A binder for this target had to solve a mixed chemical problem. The surface it faced was largely greasy, which rewards nonpolar side chains that fit closely. Yet charged residues were scattered around that surface, mostly acids with one prominent lysine, and a charge placed badly near them costs energy. The target was a polyketide cyclase from Planotetraspora, and the binder was a nanobody, a single antibody domain that makes contact mainly through three loops, CDR1, CDR2 and CDR3. All structures and binding outcomes here were computed by a prediction model; none was measured in a laboratory.

Target sequence: MSSPSLPEPVAAYLRAKRAHDSEGLVGTLTEDAVIIDDGNRHQGADAIRAWNDEASKKVRATYDVKEVKEAGGRTLVSVEVGGDFPGSPVVLGFEFTVDGDKISALTIAP

Starting nanobody: EVQLVESGGGLVQAGGSLRLSCVASGIIISDNVMAWYRQPPGNERDWVATIGFIITAEADSVKGRFTVSRDNAKNTLYLQMNSLEPEDTATYYCWDDDNKIWGQGTLVTVSS

The predicted pose of the binder on its target:
Amino acid sequence: MSSPSLPEPVAAYLRAKRAHDSEGLVGTLTEDAVIIDDGNRHQGADAIRAWNDEASKKVRATYDVKEVKEAGGRTLVSVEVGGDFPGSPVVLGFEFTVDGDKISALTIAP
Amino acid sequence: EVQLVESGGGLVQAGGSLRLSCVASGIIISDNVMAWYRQPPGNERDWVATIGFIITAEADSVKGRFTVSRDNAKNTLYLQMNSLEPEDTATYYCWDDDNKIWGQGTLVTVSS
């Protein structure tokens, strides 16, 4: 690969995340998808929608992709996250596991 | 009334470790964006770490040495400080970004 590109569900997730579109975001996920945000587990559409709605309400963050790596069936994305929070902006790691055309797992960590 | 009470500060040798705690009352820590700041003697407060929702990060000057975390069952915010250096000497403050409330602070002194 001369350069990495985002798998379609990952690109769609990040578009929905930037737009603060929780329905669009959940649409990129498998039915039982798990998002782990610093060890806090959110599983399934209702929990993830609620988590994303609350996060958008609290922070209203921006997301700027800095680096993408593919390894072992996972997509690792370095994202600069900006907003009205202490220490902004910060770079966080988004580690996606894709299952077919949907995301089955995401871990967000520094 | 929201209160944040820090503890765990003290005197430690360079290279040592400390774990700071911030016990909250009047809020549920997991609902808020929380942070640690530090104020070195004679200086302004500097951001150290933030935790909340999708944000968990430490300042570049402490990255790899300090880790912010929380225990929601105990309504407590933590700062694990490893490989301490004399320049880490400061009063460390817990901050609730939602309510804009500071704790009283806990003094950390790192000696050679």

Residues are numbered sequentially along each chain, not by an antibody scheme. On the target, the greasy part of the site included W51, A55, V59, V81, V90, L92, F85, P86 and P110. The charged part included D37, D38, E54, D84 and K58. In the starting nanobody, CDR2 lay across much of this site, while A35, Y37 and W47 packed against the target's P86. The starting design was the first incumbent, and each candidate was compared with the incumbent of its moment.

The first candidate was F53Y/D97N. In CDR2, the binder's F53 packed on the target's E54, A55 and K58; in CDR3, its D97 packed on P86. Compared with the incumbent, F53Y/D97N was predicted to preserve affinity for the target, so the incumbent stayed. Y53 kept all three of F53's contacts, and N97 stayed on P86 while its side chain gained a hydrogen bond to the backbone of the target's D84. Both mutations were modest in size, which probably explains the small effect.

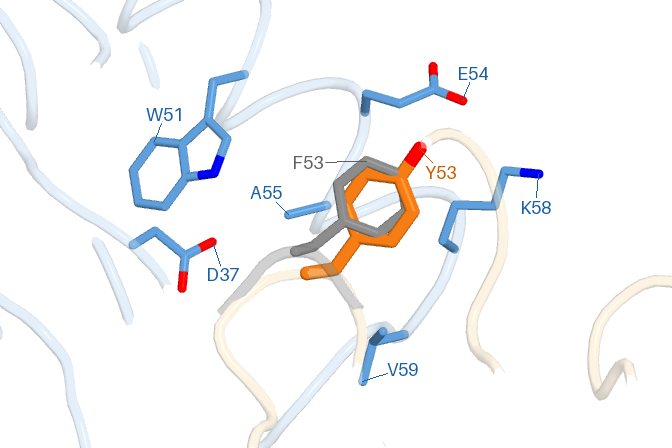
The F53Y mutation, with the old side chain in gray, the new one in orange, and the target's D37, W51, E54, A55, K58 and V59 in blue. These views use one predicted model apiece and draw its polar contacts as dashes; only those that persist from model to model count as bonds in the text.

Next came T50V/I55R, both in CDR2. The side chain of T50 hydrogen-bonded to the backbone of the target's P86, and I55 packed on V59 and F85. Following T50V/I55R, the binder was predicted to bind the target far more weakly, and the incumbent stayed. The model gave no dependable placement for this variant, so its new contacts cannot be read. Arginine's charge was probably a poor match for the greasy surroundings of I55, but valine also removed a hydrogen-bonding side chain, and the pair cannot be separated.

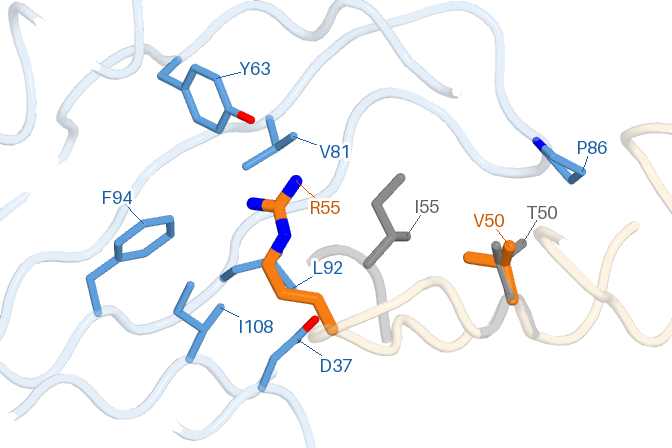
The T50V and I55R mutations, laid onto the earlier design's pose, with the target's D37, Y63, V81, P86, L92, F94 and I108.

The following candidate, I55T/T56V, exchanged greasy and polar character between neighbors in CDR2. I55 packed on the target's V59 and F85; T56 packed on D38 and P110 and hydrogen-bonded to D38. With I55T/T56V engineered in, the target was predicted to find the binder an unchanged partner, and the incumbent was retained. T55 now packed on L92 and I108, with a backbone hydrogen bond to D37 and a side-chain one to the backbone of D38. V56 kept only its packing on D38. Elsewhere, the binder's D31 and N32 lost their hydrogen bonds to K58, while G52 gained one through its backbone. Gains and losses may simply have balanced.

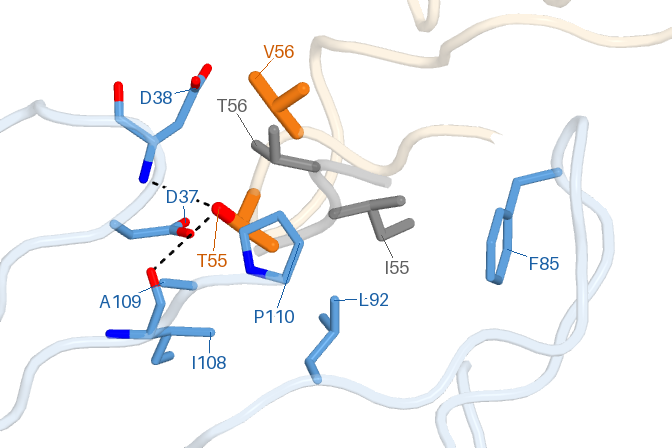
The I55T and T56V mutations, with the target's D37, D38, F85, L92, I108, A109 and P110.

D31S/D98Y then tested two acids near the target's lysine. D31, in CDR1, made a backbone hydrogen bond to K58, and D98, in CDR3, packed on K58 and formed a salt bridge with it. Compared with the incumbent, D31S/D98Y was predicted to preserve affinity for the target, leaving the incumbent in place. S31 kept the backbone hydrogen bond, which does not depend on the side chain's charge. Y98 still packed on K58 but could not form a salt bridge, so an aromatic surface may have made up for the lost charge pairing.

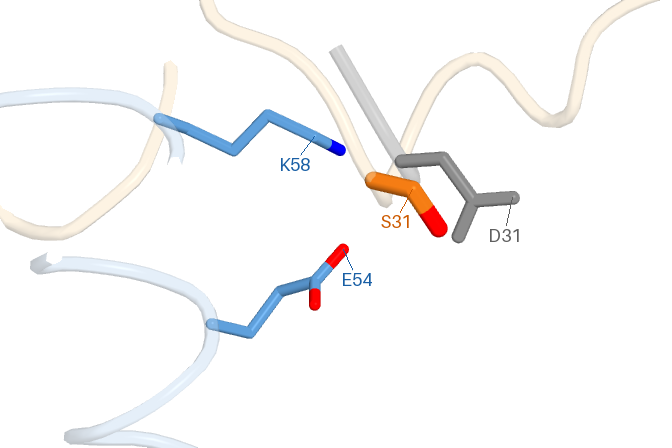
The D31S mutation, with the target's E54 and K58.

A single mutation followed: N32R in CDR1, where N32 hydrogen-bonded to the target's K58. Following N32R, the binder was predicted to bind the target as strongly as before, and the incumbent was kept. R32 made no lasting contact with the target, as might be expected of one positive charge facing another. The asparagine's hydrogen bond therefore seemed to contribute little.

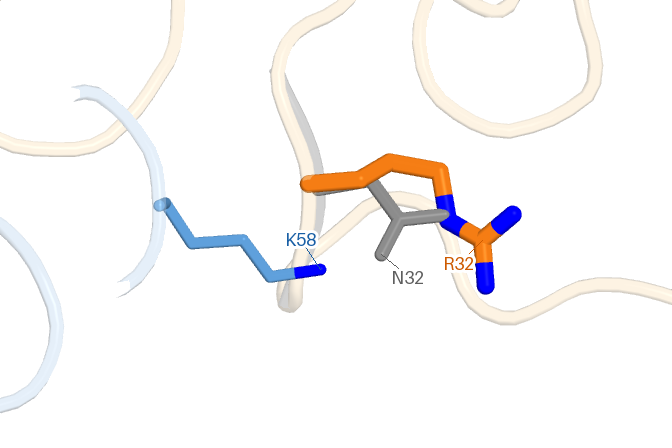
The N32R mutation, with the target's K58.

I54V/E58I returned to CDR2. I54 packed on the target's D37, W51, Y63 and I108 and made a backbone hydrogen bond to D37, while E58 only grazed P110. With I54V/E58I engineered in, the target was predicted to find the binder an unchanged partner, and the incumbent stayed. V54 kept the backbone hydrogen bond and all the packing except that on Y63; I58 found no stable contact. Valine is only slightly smaller than isoleucine, which fits the small change.

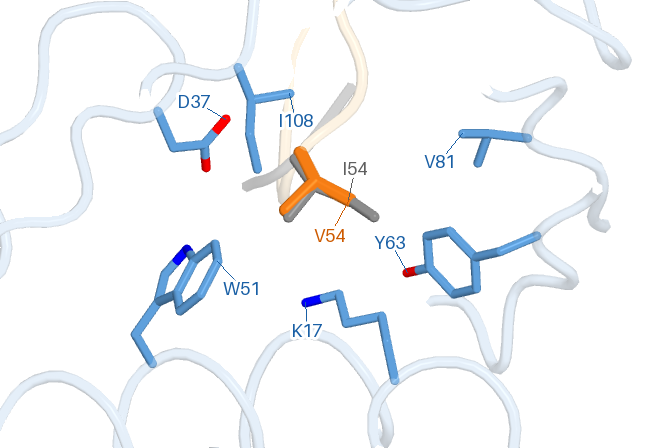
The I54V mutation, with the target's K17, D37, W51, Y63, V81 and I108.

Position 54 was then given a very different residue, in I54P. The isoleucine being replaced had the contacts just described, including the backbone hydrogen bond to D37. Compared with the incumbent, I54P was predicted to enhance affinity for the target, and it became the new incumbent. P54 gave up the old contacts and packed on the target's A55, K58 and V59, while the binder's V33 gained packing on P86. N32 lost its hydrogen bond to K58. Proline's rigidity may have helped hold the loop in this new arrangement, though the contacts alone do not prove it.

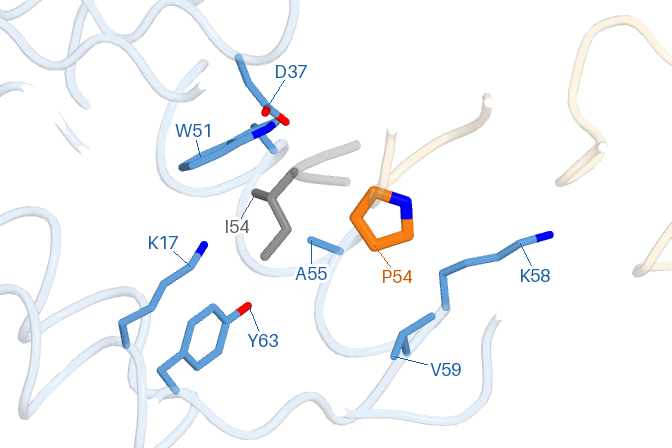
The I54P mutation, with the target's K17, D37, W51, A55, K58, V59 and Y63.

The next candidate, P54V/A57E, was built on that proline design. P54 packed on the target's A55, K58 and V59, and A57, also in CDR2, packed on V90. Following P54V/A57E, the binder was predicted to bind the target far more weakly, so the proline design remained the incumbent. No trustworthy pose emerged, and the new contacts are unknown. A glutamate beside greasy V90 was a likely liability, but this pair alone cannot show how much each mutation mattered.

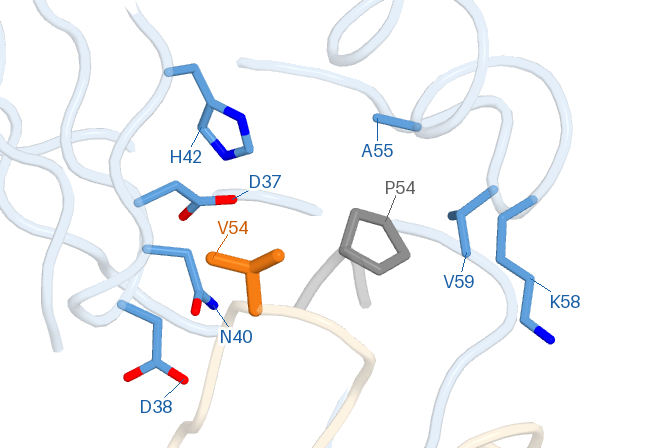
The P54V mutation, laid onto the earlier design's pose, with the target's D37, D38, N40, H42, A55, K58 and V59.

D31N/P54L paired CDR1 with CDR2. In the incumbent, D31 had only a marginal contact with the target's K58, and P54 packed on A55, K58 and V59. With D31N/P54L engineered in, the target was predicted to find the binder a far looser partner, and the incumbent stayed. N31 gained a backbone hydrogen bond to K58, but L54 moved to W51 and Y63, and V33 lost its packing on P86. Leucine is greasy too, so greasiness alone was apparently not what position 54 needed.

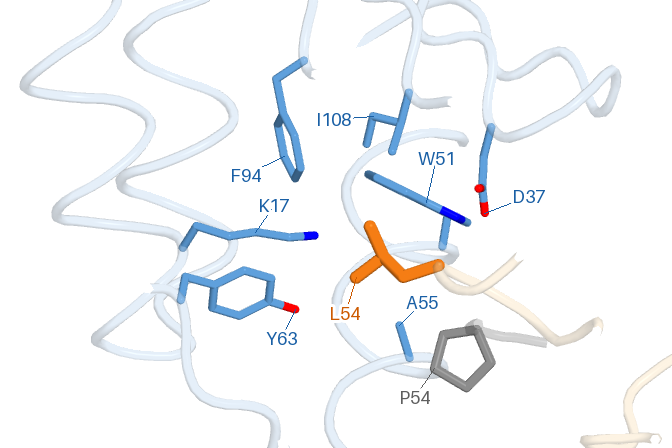
The P54L mutation, with the target's K17, D37, W51, A55, Y63, F94 and I108.

V33I/E58Y enlarged one side chain and replaced a charged one. V33, in CDR1, packed on the target's P86, while E58, in CDR2, had no stable contact. Compared with the incumbent, V33I/E58Y was predicted to enhance affinity for the target, and it was carried forward as the new incumbent. I33 reached both K58 and P86, Y58 packed on P110, and the side chain of W47 gained a hydrogen bond to the backbone of P86. The extra nonpolar and aromatic surface probably helped, but the credit is shared.

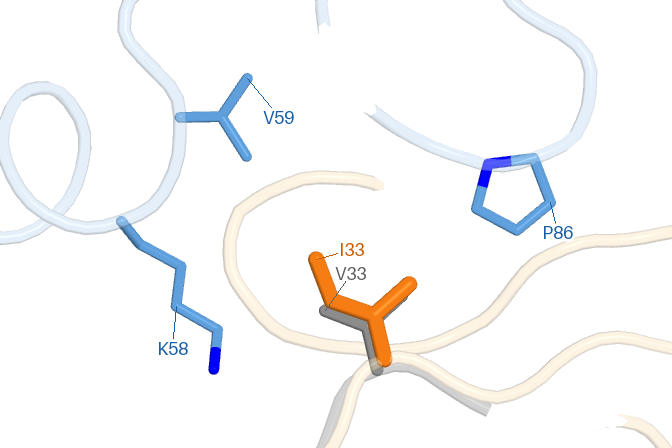
The V33I mutation, with the target's K58, V59 and P86.

D97P changed CDR3 alone. D97 packed on the target's P86 but sat near D84, another negative charge. Following D97P, the binder was predicted to bind the target as strongly as before, so the incumbent did not change. P97 kept the packing on P86 and removed the like-charge pairing. I33 gained contact with F85, but D98 lost its salt bridge with K58. Relief in one place may have offset loss in the other.

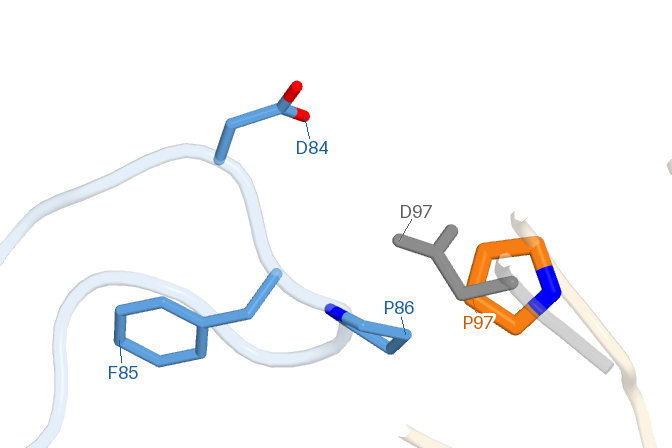
The D97P mutation, with the target's D84, F85 and P86.

P54I/Y58Q altered two CDR2 positions. P54 packed on the target's A55, K58 and V59, and Y58 packed on P110. With P54I/Y58Q engineered in, the target was predicted to find the binder a looser partner, and the incumbent stayed. I54 returned to D37, W51 and Y63, with a backbone hydrogen bond to D37, while Q58 found no stable contact. W47 lost its hydrogen bond to P86 and its packing on V90; F53 exchanged W51 for K58. Glutamine lacks tyrosine's aromatic ring, a plausible part of the loss, but the change at 54 was tested with it.

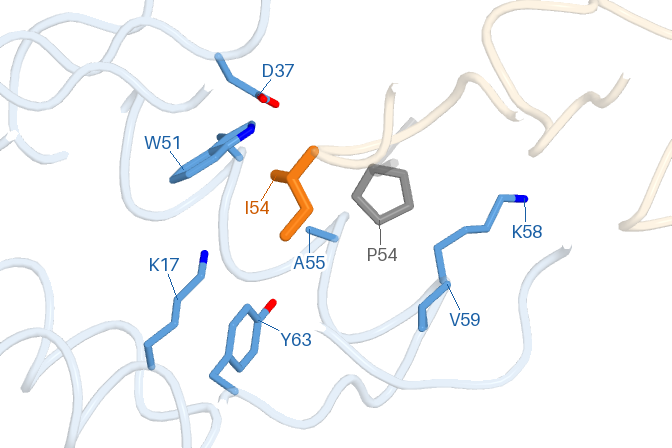
The P54I mutation, with the target's K17, D37, W51, A55, K58, V59 and Y63.

I33V/Y58W shrank one side chain and enlarged another. I33 packed on the target's K58 and P86, and Y58 on P110. Compared with the incumbent, I33V/Y58W was predicted to reduce affinity for the target, so the incumbent held. V33 kept P86 but lost K58, whereas W58 stayed on P110 and T50 gained packing on P86. The smaller side chain at 33 is a reasonable suspect, though the pair does not isolate it.

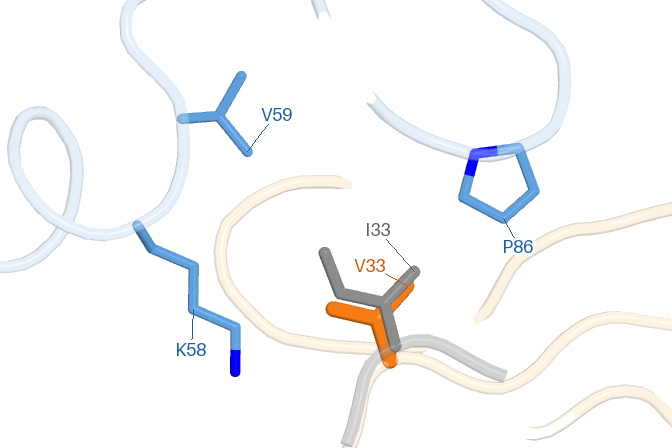
The I33V mutation, with the target's K58, V59 and P86.

P54D/I55W changed neighboring CDR2 residues. P54 packed on the target's A55, K58 and V59, and I55 packed on F85. Following P54D/I55W, the binder was predicted to bind the target far more weakly, and the incumbent was kept. D54 formed a salt bridge with K17 and packed on W51; W55 packed on F85 and L92 and made a backbone hydrogen bond to D37. I33 gained F85 but lost K58, and W47 lost both its hydrogen bond to P86 and its packing on V90. The new contacts did not make up for this disruption, and tryptophan's bulk may have contributed to it.

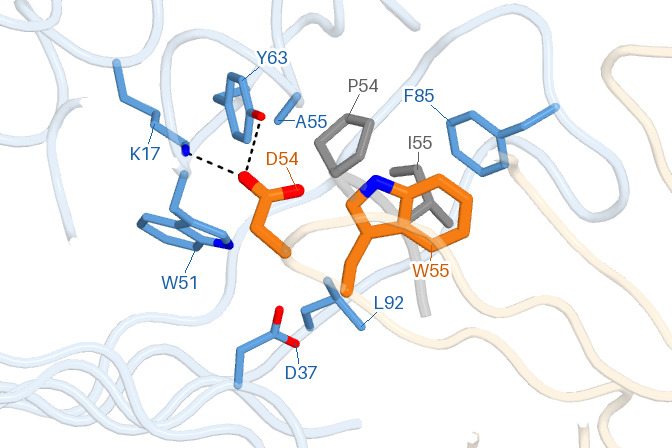
The P54D and I55W mutations, with the old binder laid onto the new pose and the target's K17, D37, W51, A55, Y63, F85 and L92.

P54V was then tried by itself, again replacing a proline that packed on the target's A55, K58 and V59. With P54V engineered in, the target was predicted to find the binder a looser partner, and the incumbent stayed. V54 packed on D37 and W51 and made a backbone hydrogen bond to D37. F53 gained K58 and T56 gained P110, but I33 lost K58, and W47 lost its hydrogen bond to P86 and its packing on V90. Here the loss belonged to the proline's removal alone, which supports the idea that its rigidity was useful.

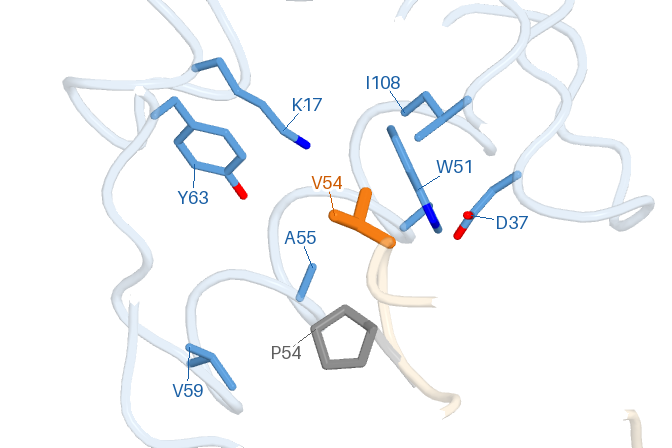
The P54V mutation, with the target's K17, D37, W51, A55, V59, Y63 and I108.

I33F/D98G joined CDR1 and CDR3. I33 packed on the target's K58 and P86, and D98 formed a salt bridge with K58. Compared with the incumbent, I33F/D98G was predicted to enhance affinity for the target, and it became the new incumbent. F33 packed on V59, F85 and P86, and W95 gained packing on P86. G98 made no stable contact, and W47 lost its hydrogen bond to P86. The broad aromatic ring at 33 suited this greasy patch and probably helped, but glycine's share is unknown.

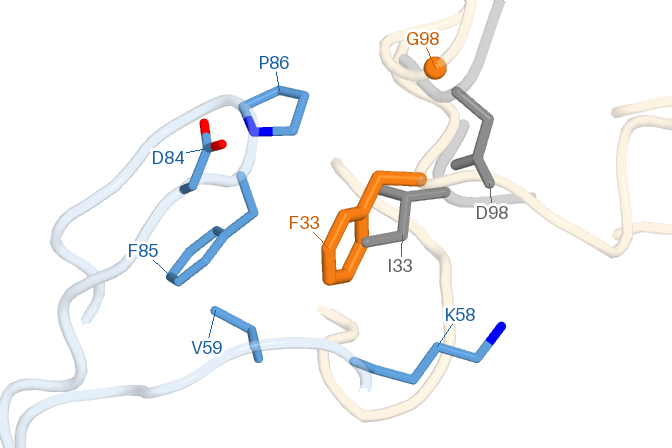
The I33F and D98G mutations, with the target's K58, V59, D84, F85 and P86.

That candidate was the overall best, predicted to bind far more strongly than the starting design. It differed from the start by V33F, I54P, E58Y and D98G.

Final nanobody: EVQLVESGGGLVQAGGSLRLSCVASGIIISDNFMAWYRQPPGNERDWVATIGFPITAYADSVKGRFTVSRDNAKNTLYLQMNSLEPEDTATYYCWDDGNKIWGQGTLVTVSS

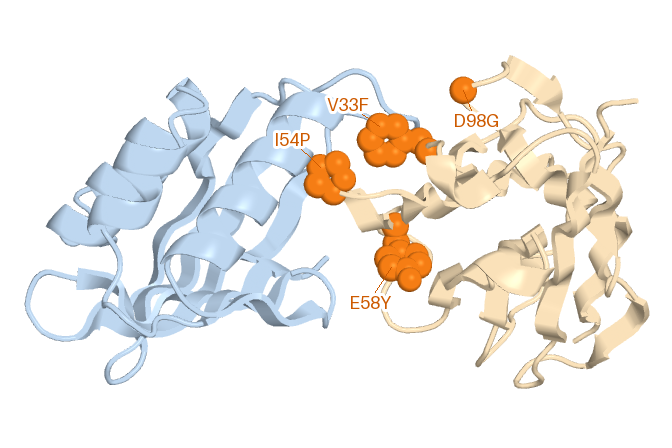
The whole final complex, with the target in pale blue, the binder in pale orange, and the side chains that differ from the start as orange spheres.

Taken together, the predictions favored a binder that covered the target's P86 and its greasy neighbors with nonpolar and aromatic side chains. In the final model, the binder's F33, A35, Y37, W47 and W95 all packed there. Position 33 appeared to want size: phenylalanine and isoleucine appeared in the gains and a return to valine in a loss, though always alongside another mutation.

Position 54 favored proline most clearly. Valine alone weakened predicted binding, and isoleucine, leucine and aspartate all appeared in weaker pairs. Position 58 seemed to suit tyrosine against the target's P110; glutamine and tryptophan there accompanied losses, but neither was tested alone. At position 57, a small nonpolar residue beside V90 looked safest: adding glutamate to P54V went with a larger predicted loss than P54V alone, although the two were tested on different incumbents.

Position 55 called for caution. Arginine and tryptophan both appeared in much weaker pairs, while threonine was tolerated alongside T56V. At position 50, threonine's hydrogen bond to the backbone of P86 was worth keeping, since its only replacement fell in a much weaker pair. Polar contacts with the target's K58 looked less essential: N32R cost nothing, and binding was predicted to hold or improve in designs that lost the D98 salt bridge. The predictions therefore favored close nonpolar packing and a proline at 54 over collecting charge pairs at the edge, and they advised against placing new charges on the greasy center.